The target is a putative beta-lactamase-inhibitor-like PepSY-like domain-containing protein from unclassified Bacteroidota.

Target sequence: MKKMILAVLILSVTTASAQKISANKVPAVVSKAVDQKFPDAQALKWERENDNFEANFKDGLKNRSVLVAPSGKIMEVETAIGTASLPAKVREYVSANYKNAKIKEAAEIVQASGEMNYEAEVNGMDLLFSSKGTFIKAVKD

Starting nanobody, numbered sequentially along its chain: DVQLQASGGGSVQAGGSLRLSCVASQNISDIAVVGWYRQVPGSQRERVALIAPSFSMYAGSVEGRFTISRDNAKNSIYLQMNNLKPEDSAVYYCRAGEDPDYWGQGTQVTVSS

Modelled complex:
């Protein structure tokens, strides 16, 4: 069973299906942007997401998903984190609103603007929270 | 409320260096994202550099020349700017990314050719 991890921009409410693409179909400016920012990236895989490109890779012990515009601008960096690293407010929200559910995955999402969010996967939903742990929205995984 | 005081700007010849400092009025170690932004009159404020929990990010135009750092013991955020260019001239603002966001008052950097 394939799990699709969707990097969803805060400004978009649409769920996008990631479409795998080969590295040779990625514009040079896009691949260079990721290589320069994350020179130690391993197991790098590319996906097309709407008009943007998503790089998925290991950076040491961290799993990262990086969204890059066709211009080479890094729009978003998602980093997988342990569920214990989520703000307590996030865990409290899940406990209160998703009875008996466990948080299966967690991430930090940093936008090009400097805004930061937390994401928690619960019951096939990606729950998005502010940097202070305030719930924003739920998106089907 | 956290107050941020930016300093270290000034005038410098192209190729020179400056170090910007931003001192917070209270402990900011639990603020996950901090950064430096700049604005030229008539333009929108742009991100120059930020520190996130596990990485730092720079505008492409400053990559390799600027270094952001933070010292939580001193409640301070720094921007070391090397090999300055006239295009780097702007008002520089520090930011501590909380809800609400906290911003410094700005410090002018002027680079002459």
């Amino acid at each position: 069973m394939k799990k699709m991890i969707l990097a969803v921009l805060i400004l978009s409410v649409t769920t996008a299906s990631a479409q795998k693409i080969s590295a040779n179909k990625v514009p040079a400016v896009v691949s260079k942007a990721v290589d320069q920012k994350f020179p130690d990236a391993q197991a790098l895989k590319w996906e097309r997401e709407n008009d943007n490109f998503e790089a998925n890779f290991k950076d040491g012990l961290k799993n990262r998903s990086v969204l890059v515009a066709p211009s080479g601008k890094i729009m978003e960096v998602e980093t997988a984190i342990g569920t214990a690293s989520l703000p307590a407010k996030v865990r409290e929200y899940v406990s209160a609103n998703y009875k008996n559910a466990k948080i299966k995955e967690a991430a930090e999402i940093v936008q090009a603007s400097g805004e930061m969010n937390y994401e928690a996967e619960v019951n096939g939903m990606d729950l998005l929270f502010s940097s202070k742990g305030t719930f924003i929205k739920a998106v089907k995984d | 409320d956290v107050q941020l005081q930016a300093s270290g700007g000034g005038s410098v010849q192209a190729g020179g260096s400056l170090r910007l400092s931003c001192v917070a009025s209270q402990n900011i170690s639990d603020i996950a994202v901090v950064g430096w932004y700049r604005q030229v009159p008539g333009s929108q404020r742009e991100r120059v550099a930020l520190i996130a929990p596990s990485f730092s990010m720079y505008a492409g135009s400053v990559e390799g020349r600027f270094t952001i750092s933070r010292d939580n013991a001193k409640n301070s955020i720094y921007l070391q700017m090397n090999n300055l260019k006239p295009e780097d001239s702007a008002v520089y603002y520090c930011r501590a990314g909380e809800d609400p966001d906290y911003w410094g008052q700005g410090t002018q950097v002027t680079v002459s050719s």

All structures and outcomes here are a model's predictions, and none has been measured.

## Step 1: Three larger side chains

What happens when the binder changes Ala32 to Tyr, Ala52 to Ile and Pro53 to Tyr? A large predicted loss. Originally, Ala32 in CDR1 touches target Met116, while in CDR2 Ala52 meets target Val110 and Pro53 meets target Glu108 and Met116. The variant has no reliable placement, perhaps through crowding, so the start remains the working design.

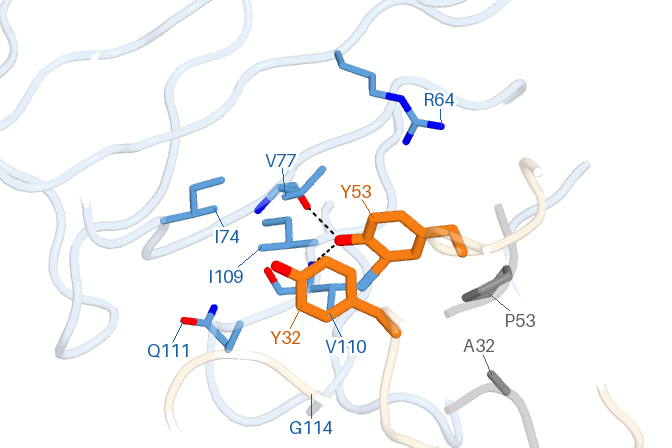
Pro53 to Tyr and Ala32 to Tyr, with old side chains gray, new ones orange and target residues, including Val110 and Gly114, blue. These views use one predicted model apiece and draw its polar contacts as dashes; the text follows the consensus of the predictions, so the two can differ.

## Step 2: Leucine at 32

How does Ala32 to Leu fare? The predicted loss is large. Leucine could offer target Met116 more hydrophobic surface than alanine does, yet the model no longer settles on a binding arrangement.

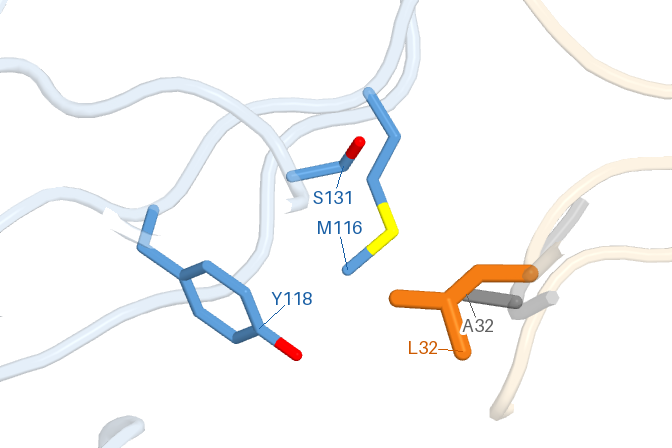
Ala32 to Leu, beside target Met116, Tyr118 and Ser131.

## Step 3: Arginine at 53

Does Pro53 to Arg help? No, it brings a large predicted loss. Arginine might pair with target Glu108, which proline touches, but no dependable complex emerges. Losing proline's rigid ring may unsettle CDR2.

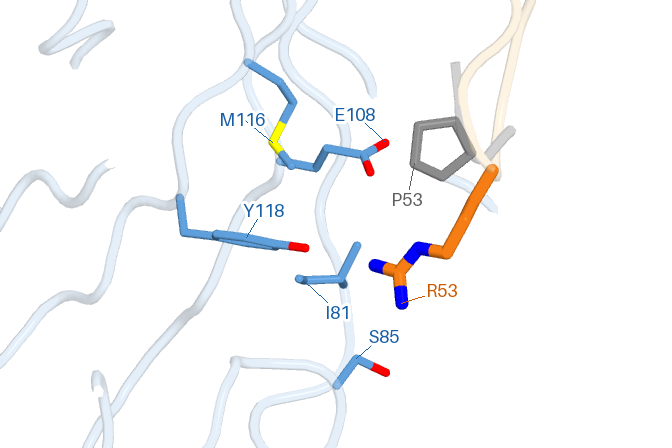
Pro53 to Arg, near target Glu108, Met116 and Tyr118.

## Step 4: A hydroxyl at 52

What about Ala52 to Ser? This small edit causes a large predicted loss. Alanine's methyl group rests against target Val110, where a hydroxyl might lack a hydrogen-bond partner. The new structure is too uncertain to confirm that.

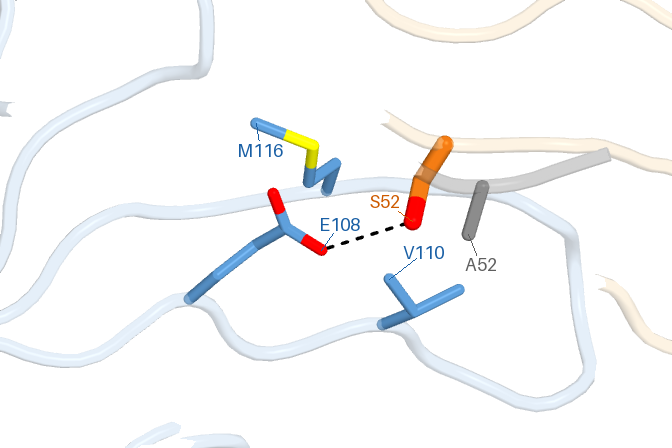
Ala52 to Ser, with target Glu108, Val110 and Met116.

## Step 5: Glycine at 32

Is Ala32 to Gly an improvement? The model predicts a large loss. Glycine removes the methyl group touching target Met116 and loosens the backbone, either of which could explain why the binder's position becomes unclear.

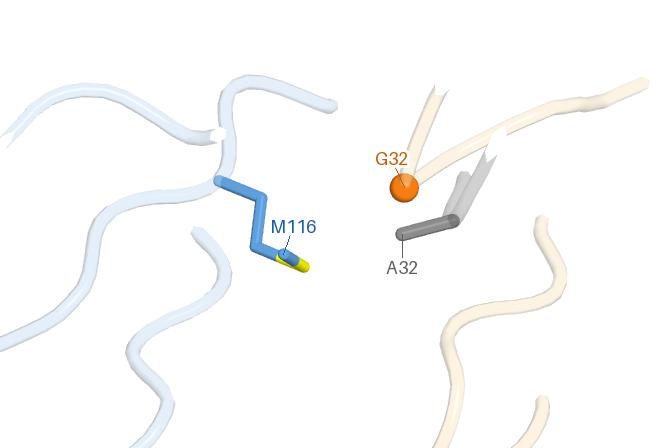
Ala32 to Gly, next to target Met116.

## Step 6: A charge at 54

What does Ser54 to Asp do? The prediction is essentially unchanged, so serine stays. Serine touches target Lys62 and hydrogen-bonds with target Arg64, whereas aspartate forms salt bridges with both. Binder Met57 also gains contact with target Ile74 and Ala112. The cost of stripping water from the charges may cancel their attraction.

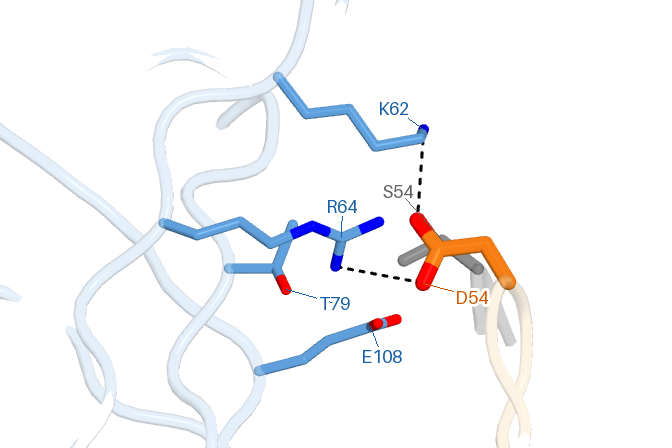
Ser54 to Asp, among target Lys62, Arg64, Thr79 and Glu108.

## Step 7: An edit in each loop

Do Ala32 to Leu, Leu50 to Ile and Gly97 to Phe work together? They give a predicted loss. Leu32 keeps the contact with target Met116, and Ile50 sits against target Gly114, which leucine only grazed. In CDR3, Phe97 reaches target Ser113 and Gly114, where glycine had no steady partner.

However, binder Arg95 loses its hydrogen bond to target Ser113 and its salt bridge with target Glu115, which may outweigh the added packing.

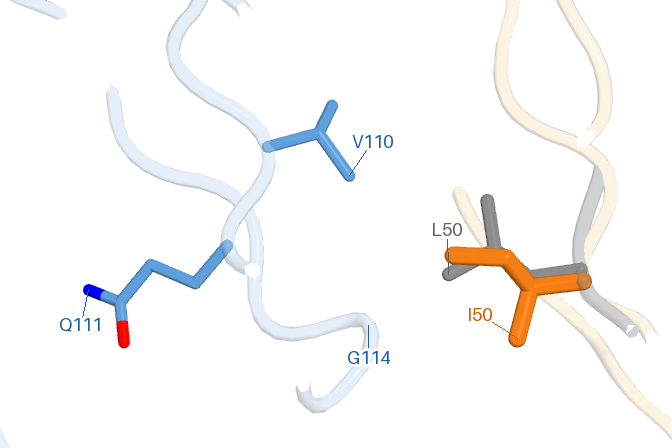
Leu50 to Ile, with target Val110, Gln111 and Gly114.

## Step 8: Resizing two hydrophobic residues

What comes of Val33 to Ile with Phe55 to Val? A predicted gain, and both enter the working design. Each keeps its target partners: Gly114 and Met116 for position 33 in CDR1, Val77 and Val110 for position 55 in CDR2.

Binder Ser54 trades its contact with target Lys62 and a hydrogen bond to target Arg64 for contact with target Thr79 and hydrogen bonds to target Glu108. Binder Arg95 loses its bond to target Ser113. The loops may be settling into a better fit, though neither edit can be credited alone.

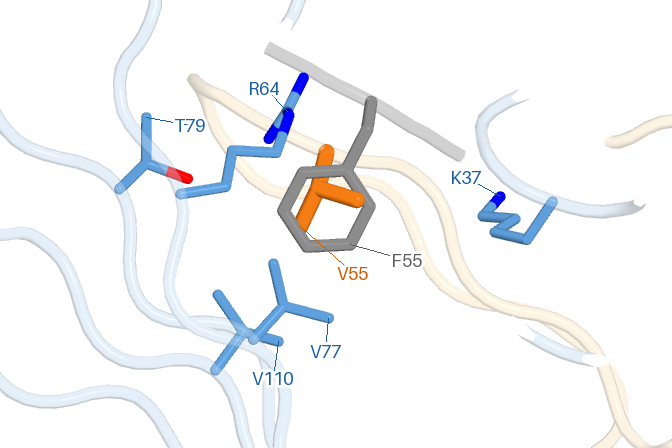
Phe55 to Val, near target Val77, Thr79 and Val110.

## Step 9: Valine at 52

Does Ala52 to Val suit the new working design? It produces a large predicted loss. Valine looks like a natural partner for target Val110, which alanine touches, but the complex becomes uncertain. Branching close to the backbone may fit poorly here.

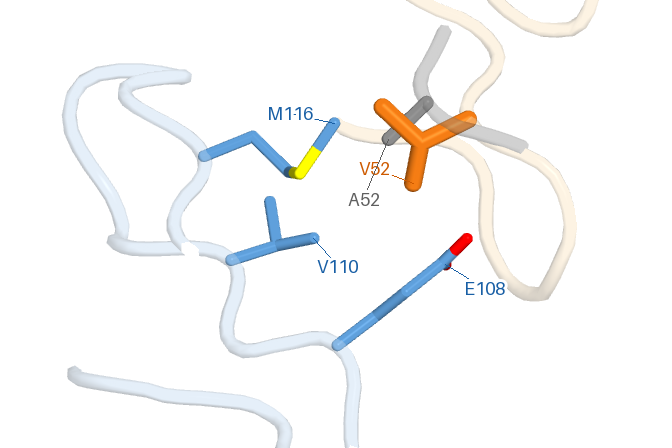
Ala52 to Val, beside target Glu108, Val110 and Met116.

## Step 10: A ring, an acid and an amide

How about Ala32 to Phe, Ile33 to Glu and Ser56 to Asn? Together they incur a large predicted loss. Previously, positions 32 and 33 lean on target Met116, and Ser56's backbone bonds to target Lys37. A charge against methionine is a plausible problem, but without a trustworthy structure the cause stays open.

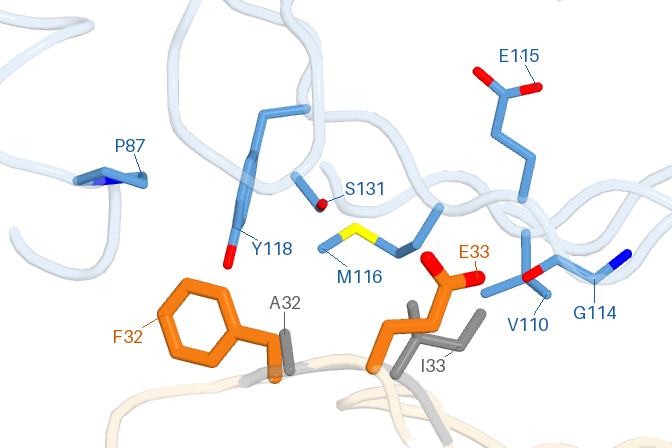
Ile33 to Glu and Ala32 to Phe, around target Gly114, Glu115 and Met116.

## Step 11: Across CDR2 and CDR3

What follows from Ala52 to His, Met57 to Leu and Glu98 to Ser? The result is a predicted gain, and the working design takes all three. His52 keeps alanine's contact with target Val110 and also reaches target Met116. Leu57 touches target Ile74, leaving methionine's patch around target Val77 and Val110. Ser98 keeps glutamate's bond to the target's Met116 backbone and hydrogen-bonds to target Glu115 instead of Ser131.

Elsewhere, binder Arg95 engages target Ser113 and Glu115, and binder Asp99 bonds to target Ser131, while binder Leu50 and Pro53 lose packing. Position 52 can evidently hold more than alanine, perhaps because histidine's ring is flat, but its share of the gain is unknown.

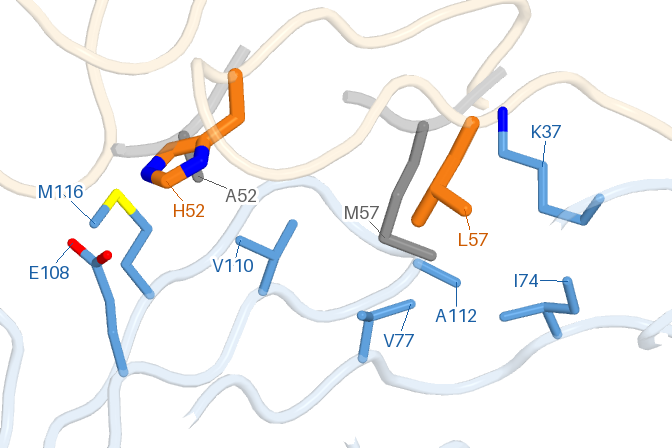
Met57 to Leu and Ala52 to His, with target Ile74, Val110 and Met116.

## Step 12: Positions 57 and 95

Is there a benefit in Leu57 to Phe with Arg95 to Ile? No, a large loss is predicted. Phenylalanine adds bulk where leucine touches target Ile74, and isoleucine cannot reproduce arginine's polar bonds to target Ser113 and Glu115. Either could explain the lack of a convincing complex.

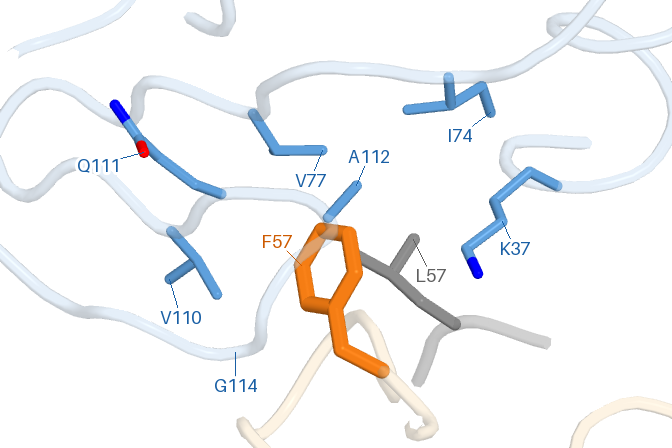
Leu57 to Phe, near target Ile74, Val77 and Val110.

## Step 13: Positions 33, 53 and 99

Where do Ile33 to Leu, Pro53 to Tyr and Asp99 to Val lead? To a large predicted loss. The edits reshape a side chain against target Met116, replace a proline that only brushes target Lys62, and remove the charge pairing with target Lys132. The model cannot place this variant reliably, so the effects remain entangled.

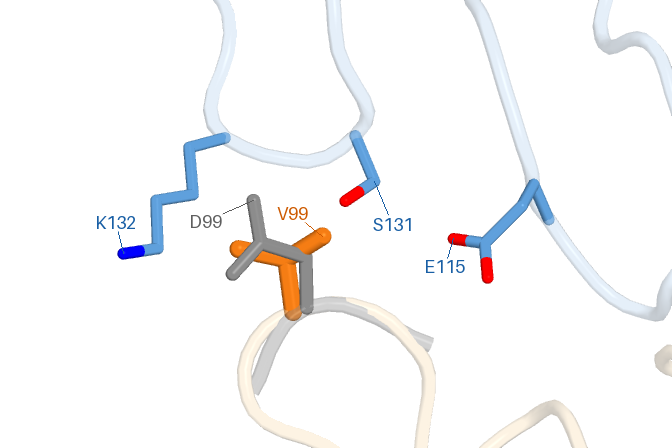
Asp99 to Val, overlaid on the earlier design's pose, with target Glu115, Ser131 and Lys132.

## Step 14: Aspartate at 98

Does Ser98 to Asp pay off? Yes, it yields a predicted gain and joins the working design. Aspartate keeps serine's bond to the target's Met116 backbone and adds one to target Ser131, as binder Asp99 gives up its own. Binder Leu50 also gains contact with target Ala112.

Serine's bond to target Glu115 disappears, leaving like charges close together. The new arrangement apparently compensates for that repulsion.

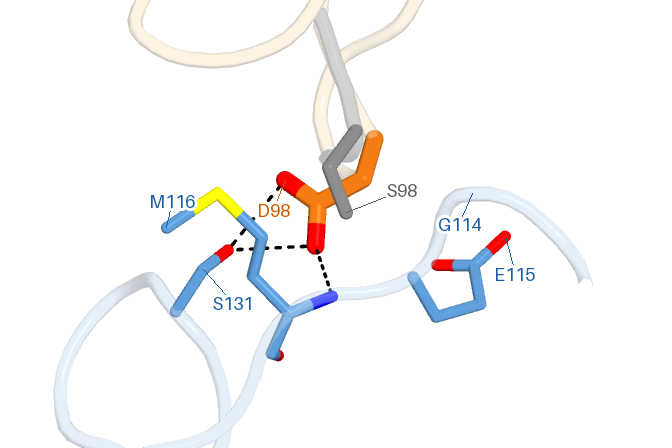
Ser98 to Asp, among target Glu115, Met116 and Ser131.

## Step 15: Histidine at 95

What is the effect of Arg95 to His? It comes out as a large predicted loss. Histidine is shorter and mostly neutral, so it probably cannot replace arginine's bond to the target's Ser113 backbone or its salt bridge with target Glu115. No clear binding mode remains.

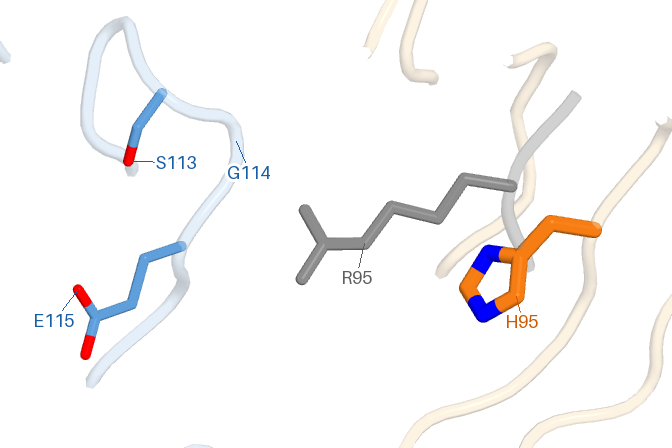
Arg95 to His, beside target Ser113, Gly114 and Glu115.

## Step 16: Moving a proline

How do Ile33 to Pro and Pro53 to Asp perform? The pair shows a large predicted loss. Proline may distort CDR1 where isoleucine meets target Gly114 and Met116, while aspartate changes the charge and flexibility of CDR2 near target Lys62. The modelled complex is too doubtful to tell which matters.

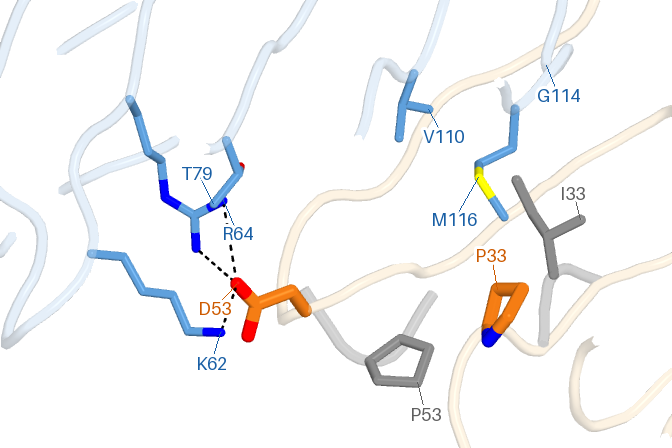
Ile33 to Pro and Pro53 to Asp, with target Lys62, Arg64, Gly114 and Met116.

## Step 17: Neighbors in CDR2

What if Val55 to Trp accompanies Ser56 to Gly? A large predicted loss follows. Valine nestles among target Phe38, Val77 and Val110, where tryptophan may be too big. Glycine could still bond to target Lys37 through its backbone but may loosen the loop. The variant's own contacts are unresolved.

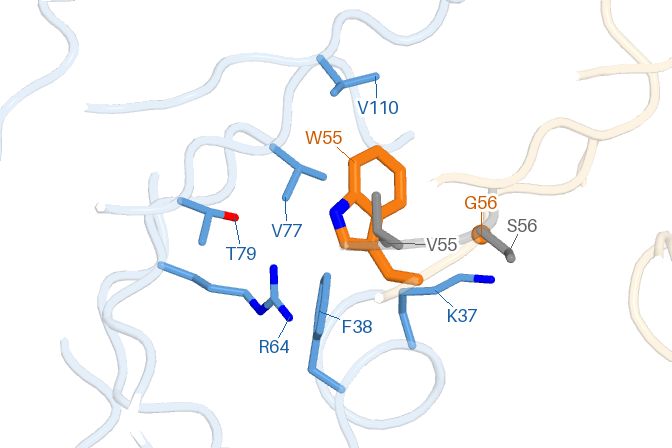
Val55 to Trp and Ser56 to Gly, near target Lys37, Phe38, Val77 and Val110.

## Step 18: Methionine at 33

Can Ile33 to Met improve the fit? The prediction is a large loss. Isoleucine lies against target Gly114 and Met116, as valine did, whereas flexible methionine leaves the binder without a well-defined position. Shape seems to matter here as well as hydrophobicity.

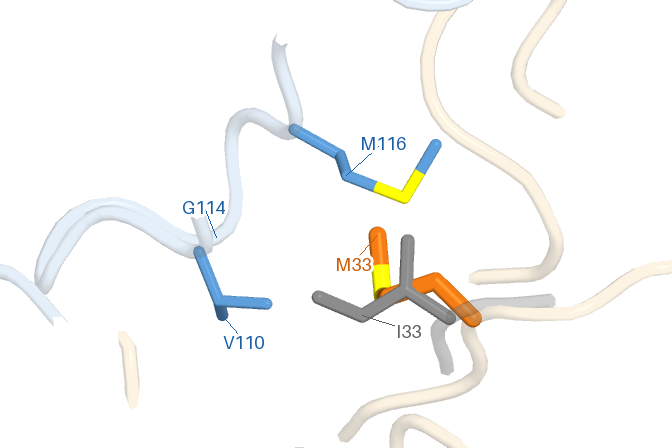
Ile33 to Met, with target Val110, Gly114 and Met116.

## What the predictions favor

The best design is the one from step 14, a large predicted gain over the start. It carries Val33 to Ile, Ala52 to His, Phe55 to Val, Met57 to Leu and Glu98 to Asp.

Its sequence: DVQLQASGGGSVQAGGSLRLSCVASQNISDIAIVGWYRQVPGSQRERVALIHPSVSLYAGSVEGRFTISRDNAKNSIYLQMNNLKPEDSAVYYCRAGDDPDYWGQGTQVTVSS

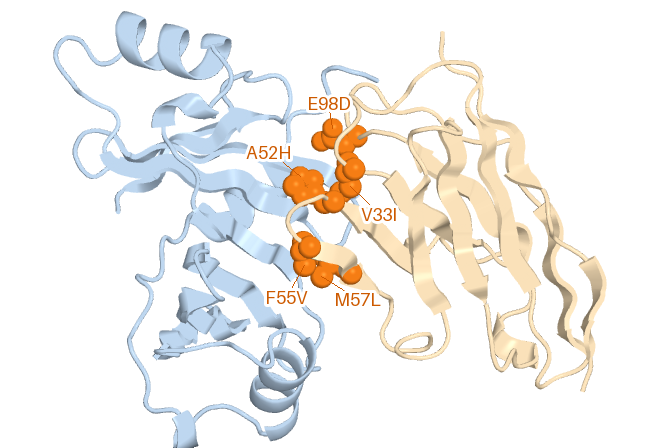
The whole final complex, with the target pale blue, the binder pale orange and side chains that differ from the start as orange spheres.

The predictions favor closely fitted packing around target Val77, Val110 and Met116. On the binder, that means alanine at 32, compact branched hydrophobic residues at 33 and 55, and histidine or alanine at 52. Ile33, His52, Val55 and Leu57 all arrive in combinations, so their separate value is uncertain.

Around this patch, the favored designs hydrogen-bond to the target's backbone: binder Tyr37 and Arg95 to target Ser113, binder Arg47 to target Ala112, and binder Asp98 to target Met116. Position 95 appears to need a long, positive side chain for target Glu115, while 98 favors a short acid reaching target Ser131. The binder's own backbone at 54 and 56 holds target Arg64 and Lys37.

The predictions discourage resizing binder Ala32, placing methionine at 33 or serine or valine at 52, and replacing Pro53 or Arg95. Extra bulk or an added salt bridge does not by itself ensure better predicted binding.